# Substitutions in a nanobody against a GCN5 N-acetyltransferase

The target was the N-acetyltransferase GCN5 from Paenibacillaceae.

Target sequence: MNKGIIIQSPKLDLRTTEERDLTFVMEIENDPDNRPFIGQWTAEQHRAALTEEDVLHAIISDKQGEPAGYMIVTGLADANKSVCIKRITLKQKGRGYGTEAMRLIVQWILKHTEAHRIWLDVKVGNHRARRVYEAVGFVHEGILRDCFFNGEQFESLSVMSILRPEYKG

Starting nanobody, numbered sequentially: EVQLVESGGGLVQAGGSLGLSCSASGLIFSLYDFGWYRQAPGKQREFVARISFNGITSYADTVKGRFTISRDNAKNTVYLQMNSLKPEDTAVYYCSSDYNSYGNYWGQGTLVTVSS

Structure prediction before any mutation:
């Protein structure tokens, strides 16, 4: 992937993740406010993703260049034209950055790939994220019931998607 | 409980081949991405190969063209076929699993020794 800014808005830049960003990625991934809602990768797993053609690993930054979060997109090489937004994680919540970053990445995927479908899953209890995805235009497809065990209880994931013809910009 | 169990490690001559297997239980196999990592003595663990839930593969540059990752959803098993082995491939090989980064599980590892 190109190492620079891939898309931007008046509030945010999305740029490809570099090796020097991994300390920030690990820090916010393991933050107590984020850990319950996302999985954890080792630094080696994040590093591997930086060079995979199927994967976009991106930093969400403000206009001063300060990192505000990161995103992972997979399935760029999927023969079914079905691209997954695997993760979005922010340093600070409640600033509208999640919605803005999601709009930017949907726009980037549709502009730069042949994707027909953009999809994600989200823990059914993650109401903040689900509201963000709904506001962006993602449509609920269904629930993967009790699809993983978190060490204490089984959890379900809501599957959501947006199709290319549905996107209004 | 989730378990990943590697097998197939052993001693092999340089230029030879070896096949590794990773048997997974306690998870919905078809939903997970799987990977192989390796760690040589005194080194950091490094990426070897990954296969996504829908079959997309990627490889470290050092093994590209020599190693092949594959999966068999019916057997809940991930494979690593290692050809043209070099002494530098000597390491403990670990299987990993990932479901959209939620369920990041690791096996105990299997030792591969490549003698010159």
């Amino acid at each position: 992937m190109n190492k620079g800014i891939i898309i931007q808005s008046p509030k945010l830049d999305l740029r490809t993740t570099e090796e020097r960003d991994l300390t920030f990625v690990m820090e916010i991934e393991n933050d107590p406010d984020n850990r319950p809602f996302i999985g954890q990768w080792t630094a080696e797993q994040h590093r591997a993703a930086l060079t995979e053609e199927d994967v976009l690993h991106a930093i969400i930054s403000d206009k001063q260049g300060e990192p505000a979060g990161y995103m992972i997109v997979t399935g760029l090489a999927d023969a079914n034209k079905s691209v997954c937004i695997k993760r979005i994680t922010l340093k600070q919540k409640g600033r509208g950055y999640g919605t803005e970053a999601m709009r930017l990445i949907v726009q980037w995927i549709l502009k730069h790939t042949e994707a027909h479908r953009i999809w994600l899953d989200v823990k059914v209890g993650n109401h903040r994220a689900r509201r963000v995805y709904e506001a962006v235009g993602f449509v609920h497809e269904g629930i993967l019931r009790d699809c993983f065990f978190n060490g204490e209880q089984f959890e379900s994931l809501s599957v959501m998607s947006i199709l290319r013809p549905e996107y209004k910009g | 409980e989730v378990q990943l169990v590697e097998s197939g490690g052993g001693l092999v001559q340089a230029g030879g081949s070896l096949g590794l297997s990773c048997s997974a239980s306690g998870l919905i196999f078809s939903l997970y991405d799987f990977g192989w990592y390796r760690q040589a003595p005194g080194k950091q663990r490094e990426f070897v190969a990954r296969i996504s839930f829908n079959g997309i593969t990627s490889y470290a540059d050092t093994v590209k063209g020599r190693f092949t990752i594959s999966r068999d959803n019916a057997k809940n098993t991930v494979y690593l076929q290692m050809n043209s082995l070099k002494p530098e491939d000597t390491a403990v090989y670990y299987c990993s699993s990932d479901y959209n980064s939620y369920g990041n599980y690791w096996g105990q590892g299997t030792l591969v020794t490549v003698s010159s």

All structures and effects on binding were computed, not measured, with each verdict reflecting how a structure prediction model rated the interface.

## Arginine in place of Asn100

In the binder's CDR3 loop, Asn100 lay against the target's Lys86 and Asp121 and hydrogen-bonded to both. With arginine there, predicted binding was stronger, and this mutant became the current lead.

Arg100 formed a salt bridge with target Asp121, leaned on Trp119 and made a backbone hydrogen bond with Lys86. The charge pairing and longer reach probably outweighed the loss of hydrogen bonds from binder Tyr99 and Tyr105.

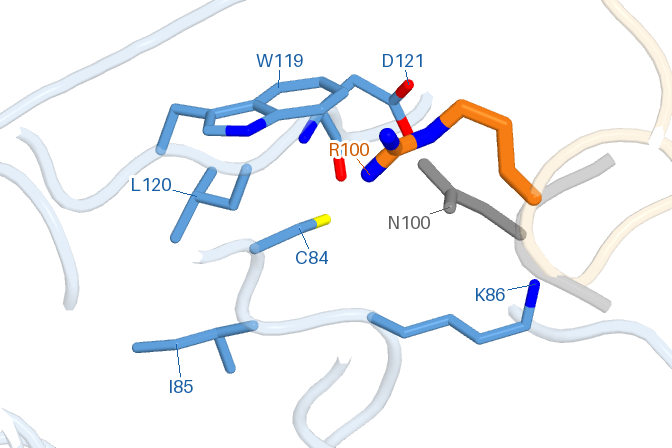
Arginine (orange) in place of Asn100 (gray), with target residues including Lys86, Trp119 and Asp121 in blue. These views use one predicted model apiece and draw its polar contacts as dashes; only those that persist from model to model count as bonds in the text.

## Histidine in place of Tyr102

Binder Tyr102, also in CDR3, nestled among the target's Ile38, Lys123, Phe148 and Leu157. Histidine was predicted to impair binding and was not kept.

His102 hydrogen-bonded to target Asp121 but no longer reached Ile38. A smaller, more polar ring may have covered this largely hydrophobic patch less well.

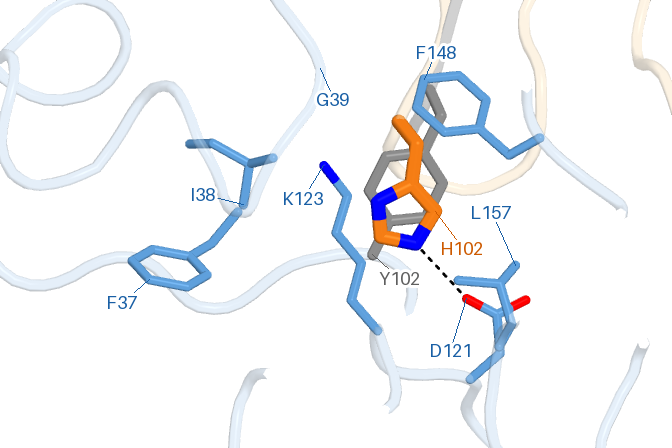
Histidine in place of Tyr102, with target Ile38, Asp121, Lys123, Phe148 and Leu157.

## Aspartate in place of Ser96, valine in place of Arg100

Binder Ser96, at the base of CDR3, only grazed target Gln45, while Arg100 held the salt bridge to Asp121. Together the substitutions gave a predicted loss, so the current lead stood.

Asp96 hydrogen-bonded to target Gln45, and Val100 touched Lys86 and Trp119. The Asp121 salt bridge disappeared, as did one between binder Asp33 and target Lys86. These lost charge pairs were a plausible cause, though neither substitution was tested alone.

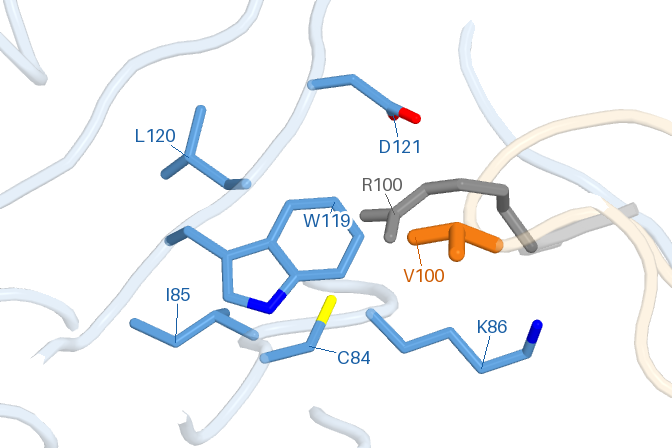
Valine in place of Arg100, with target Lys86, Trp119 and Asp121.

## Asparagine in place of Arg100, alanine in place of Gly103

This mutant removed the arginine lying against target Trp119 and Asp121 and added a methyl group to binder Gly103, which skimmed target Phe148. The predicted effect was negative, and both substitutions were dropped.

Asn100 offered target Asp121 a hydrogen bond instead of a salt bridge, and Ala103 still hardly reached Phe148. The missing charge was the likelier cause, but a contribution from alanine could not be excluded.

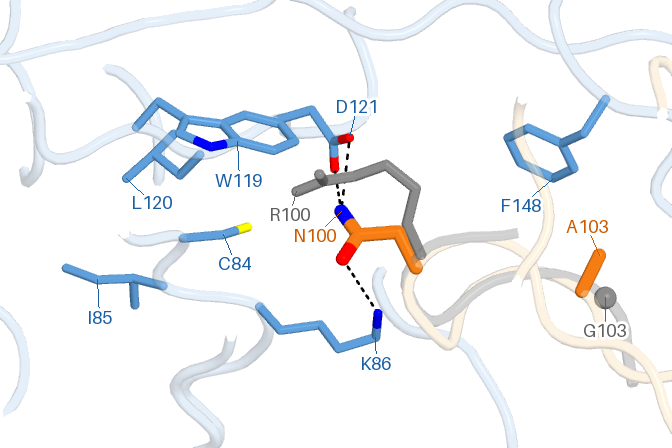
Asparagine in place of Arg100 and alanine in place of Gly103, with target Trp119, Asp121 and Phe148.

## Tyrosine in place of Asp98

Asp98 in CDR3 formed a salt bridge with the target's Lys86. Tyrosine was expected to reduce affinity, and aspartate stayed.

The new ring rested against target Trp41, but that contact apparently could not replace a negative charge beside the lysine.

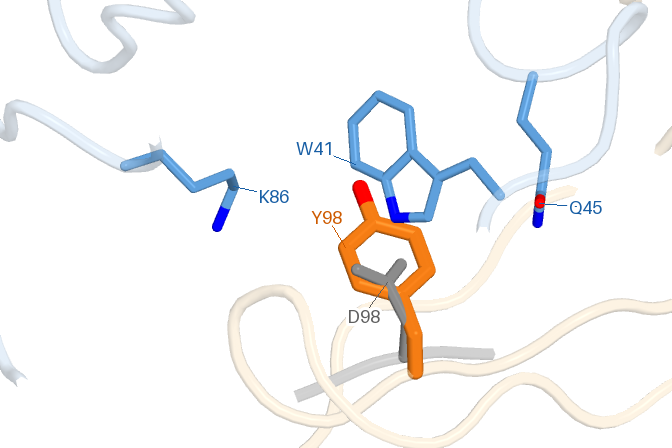
Tyrosine in place of Asp98, with target Trp41, Gln45 and Lys86.

## Leucine in place of Phe53

In the binder's CDR2 loop, Phe53 sat against target Trp119. Predicted binding was weaker with leucine, leaving the current lead unchanged.

Leu53 found no consistent partner on the target. Hydrophobicity alone seemed insufficient, perhaps because meeting the tryptophan required the length and flat face of a ring.

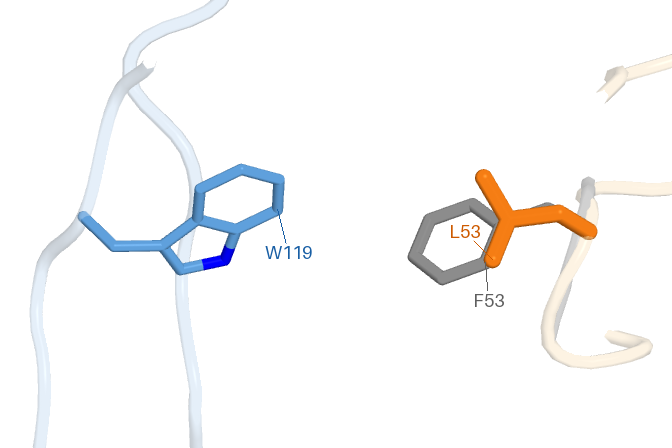
Leucine in place of Phe53, with target Trp119.

## Arginine in place of Asn54, alanine in place of Ser101

Asn54 in CDR2 hydrogen-bonded to target Asp78. Ser101 in CDR3 touched target Lys86 and Arg87 and shared a backbone-to-backbone hydrogen bond with Gly39. The double mutant was expected to enhance affinity and became the current lead.

Arg54 made a salt bridge with target Asp78, while Ala101 preserved the bond to Gly39, which needed no hydroxyl group. The new charge pair was an attractive explanation, but the two substitutions' contributions could not be separated.

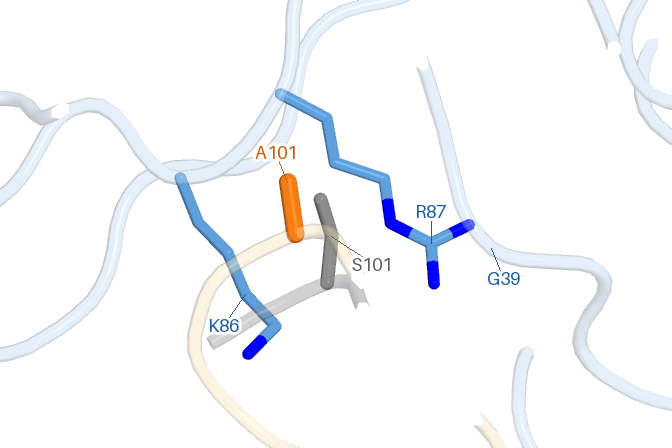
Alanine in place of Ser101, with target Gly39, Lys86 and Arg87.

## Leucine in place of Tyr99

Tyr99 in CDR3 lay on a nonpolar surface formed by target Cys147, Phe148 and Leu157. Leucine brought a predicted gain and was carried forward.

Leu99 retained the contacts with Cys147 and Leu157. Elsewhere, binder Ile28, Arg100 and Asn104 picked up contacts with target Cys147, Cys84 and Gln40, respectively. A compact hydrophobic side chain may have suited this surface while letting the loops settle closer.

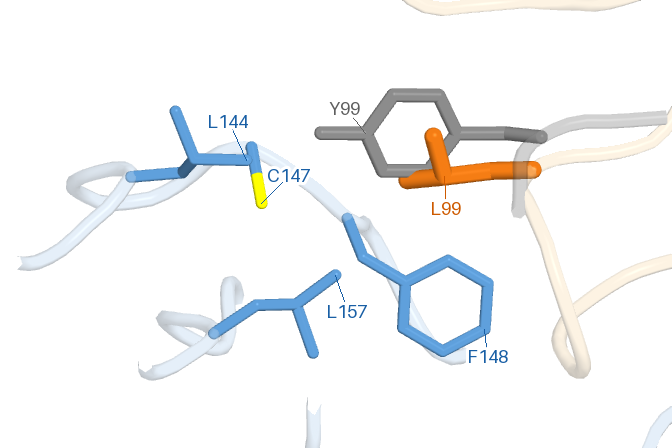
Leucine in place of Tyr99, with target Leu144, Cys147, Phe148 and Leu157.

## Histidine in place of Tyr102, alongside Arg54, Leu99 and Ala101

In the current lead, binder Tyr102 now touched target Phe37, Lys123, Phe148 and Leu157 and hydrogen-bonded to the Lys123 backbone. Histidine left predicted binding about the same, and tyrosine was retained.

His102 traded Phe37 and Lys123 for target Val122 and Asp121, hydrogen-bonding to the aspartate's side chain and backbone. These bonds may have offset the lost contacts. The same substitution had earlier given a predicted loss, so its effect depended on the surrounding sequence.

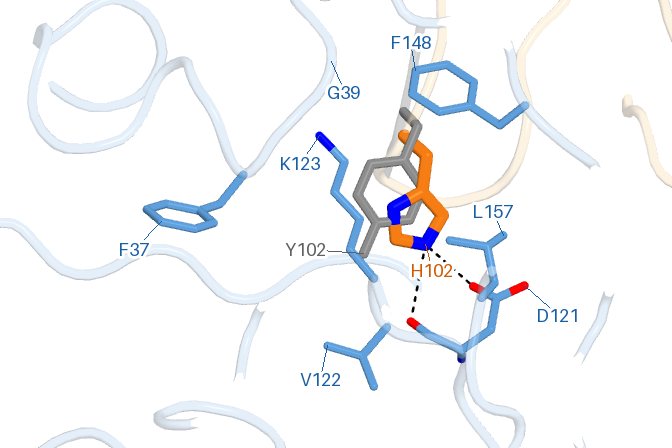
Histidine in place of Tyr102, with target Phe37, Asp121, Val122, Lys123 and Phe148.

## Asparagine in place of Asp98

Binder Asp98 rested against target Trp41 and paired with Lys86. Asparagine, similar in shape but neutral, was predicted to impair binding and was set aside.

Asn98 kept only a hydrogen bond to Lys86. Taken with the tyrosine mutant, this suggested that the negative charge itself mattered.

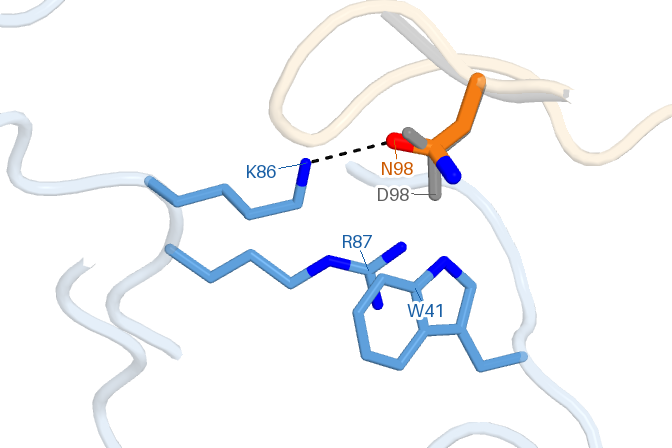
Asparagine in place of Asp98, with target Trp41, Lys86 and Arg87.

## Threonine in place of Ser96

Binder Ser96 made only glancing contact with target Gln45. The predicted effect of threonine was roughly neutral, and serine stayed.

Thr96 was just as peripheral, so its extra methyl group seemed to find neither a partner nor an obstacle.

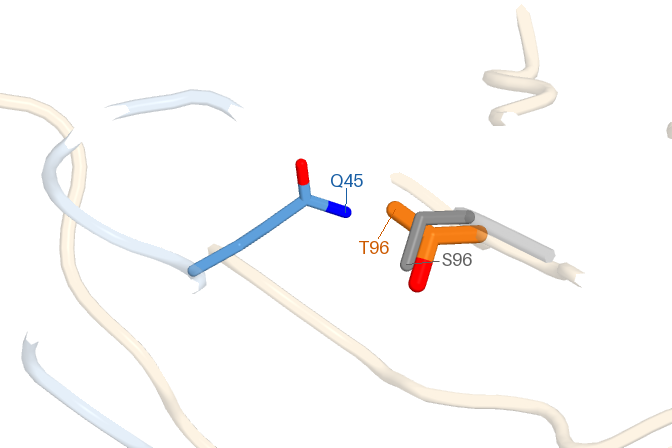
Threonine in place of Ser96, with target Gln45.

## Asparagine in place of Arg100

Binder Arg100 now stretched across target Cys84 and Trp119 while pairing with Asp121. Restoring asparagine on its own produced a predicted loss, so arginine remained.

Asn100 hydrogen-bonded to target Lys86 and Asp121 but gave up Cys84, Trp119 and the salt bridge. Binder Asp98 and Asn104 also lost contact with target Trp41. Every variant at position 100 was consistent with a preference for a long, positively charged side chain.

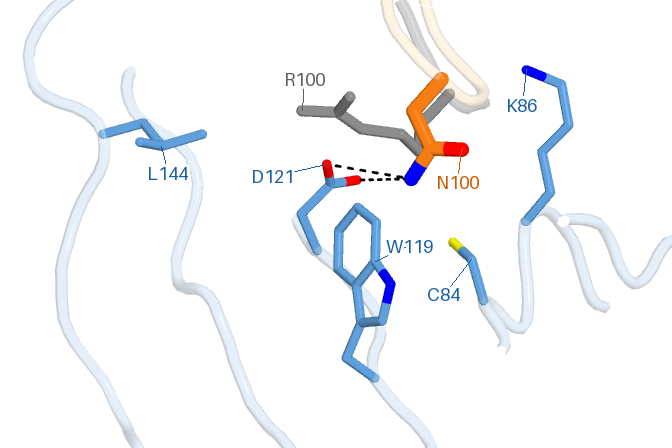
Asparagine in place of Arg100, with target Cys84, Lys86, Trp119 and Asp121.

## Threonine in place of Tyr102, phenylalanine in place of Asn104

Binder Tyr102 covered the patch around target Phe37 and Phe148. Nearby in CDR3, Asn104 touched target Trp41 and hydrogen-bonded to Gln45 and the Gln40 backbone. Predicted binding was far weaker for the double mutant, which was discarded.

The nanobody could not be placed reliably, so no new contacts could be read. Removing a large ring and a hydrogen-bonding amide together may have unseated CDR3, though either could have dominated.

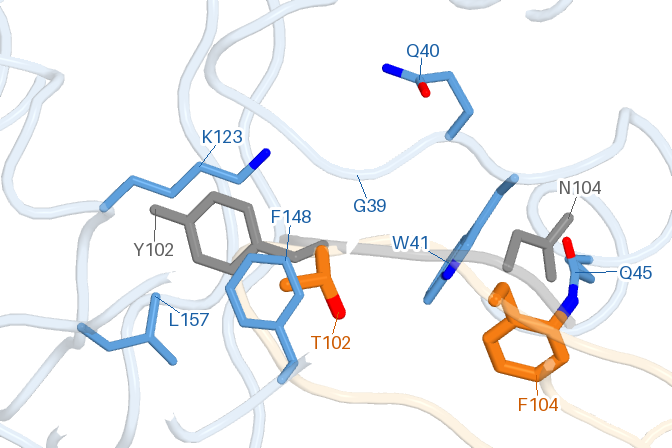
Threonine in place of Tyr102 and phenylalanine in place of Asn104, with target Gln40, Trp41, Gln45, Lys123 and Phe148.

## Glycine in place of Leu31

Leu31 in the binder's CDR1 loop merely brushed target Cys147. Glycine was expected to reduce affinity sharply and was not adopted.

The modelled binding arrangement became uncertain, a result that leucine's slight contact did not explain. Leucine may have braced the binder's own loops, which flexible glycine could not do.

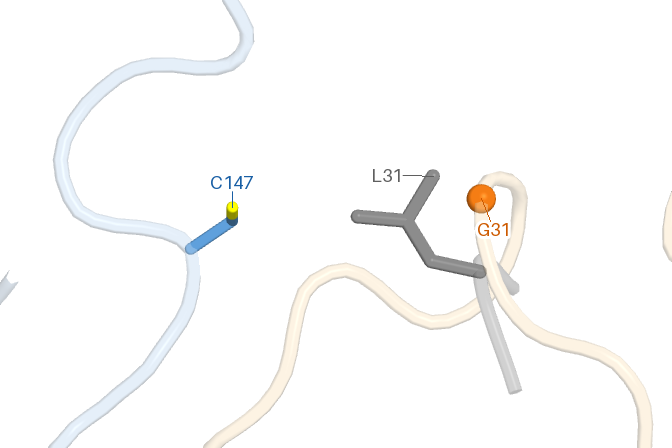
Glycine in place of Leu31, with target Cys147.

## Histidine in place of Leu99

Binder Leu99 pressed against target Cys147 and Leu157. Histidine caused a large predicted loss, and the current lead held.

His99 made only faint contact with target Lys86, Asp121 and Leu157. Binder Tyr102 also lost target Phe37, and Asn104 lost Trp41. The polar imidazole probably matched this nonpolar surface less well than either leucine or tyrosine's benzene ring.

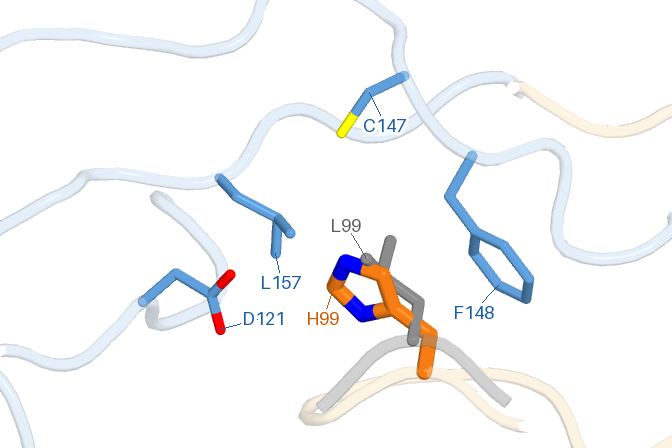
Histidine in place of Leu99, with target Asp121, Cys147, Phe148 and Leu157.

## The final design and what the predictions favored

The best design carried Arg54, Leu99, Arg100 and Ala101. Its predicted binding was far stronger than the starting nanobody's, and its interface was modelled with confidence.

Final sequence: EVQLVESGGGLVQAGGSLGLSCSASGLIFSLYDFGWYRQAPGKQREFVARISFRGITSYADTVKGRFTISRDNAKNTVYLQMNSLKPEDTAVYYCSSDLRAYGNYWGQGTLVTVSS

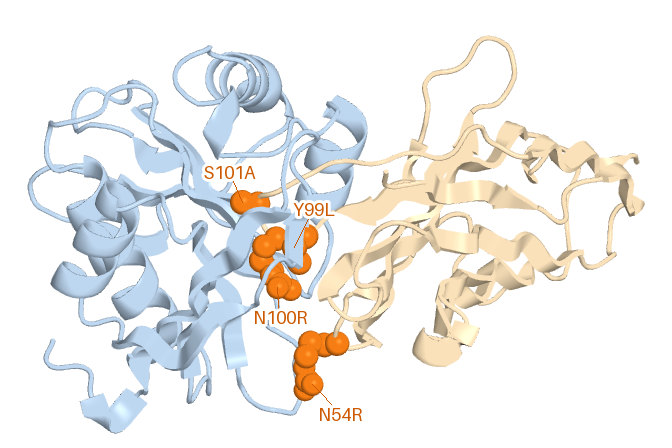
The final complex, with the target pale blue, the binder pale orange and side chains that differ from the start as orange spheres.

The predictions favored complementary charges in CDR3: aspartate at binder position 98 for target Lys86, and arginine at 100 for Asp121. Between them, they preferred a compact hydrophobic residue at 99, facing target Cys147 and Leu157. Rings were favored at 53, against target Trp119, and at 102, where tyrosine was more dependable than histidine. Arginine at 54, opposite target Asp78, and alanine at 101 were supported only as a pair.

Binder Asp33 and Arg50 added salt bridges to target Lys86 and Glu52, and framework residues met Glu44, Gln45 and Ala48, but none of these binder positions was varied. The predictions argued against neutralizing 98 or 100, placing histidine at 99, replacing Tyr102 and Asn104 together, or cutting Leu31 back to glycine, however little it touched the target.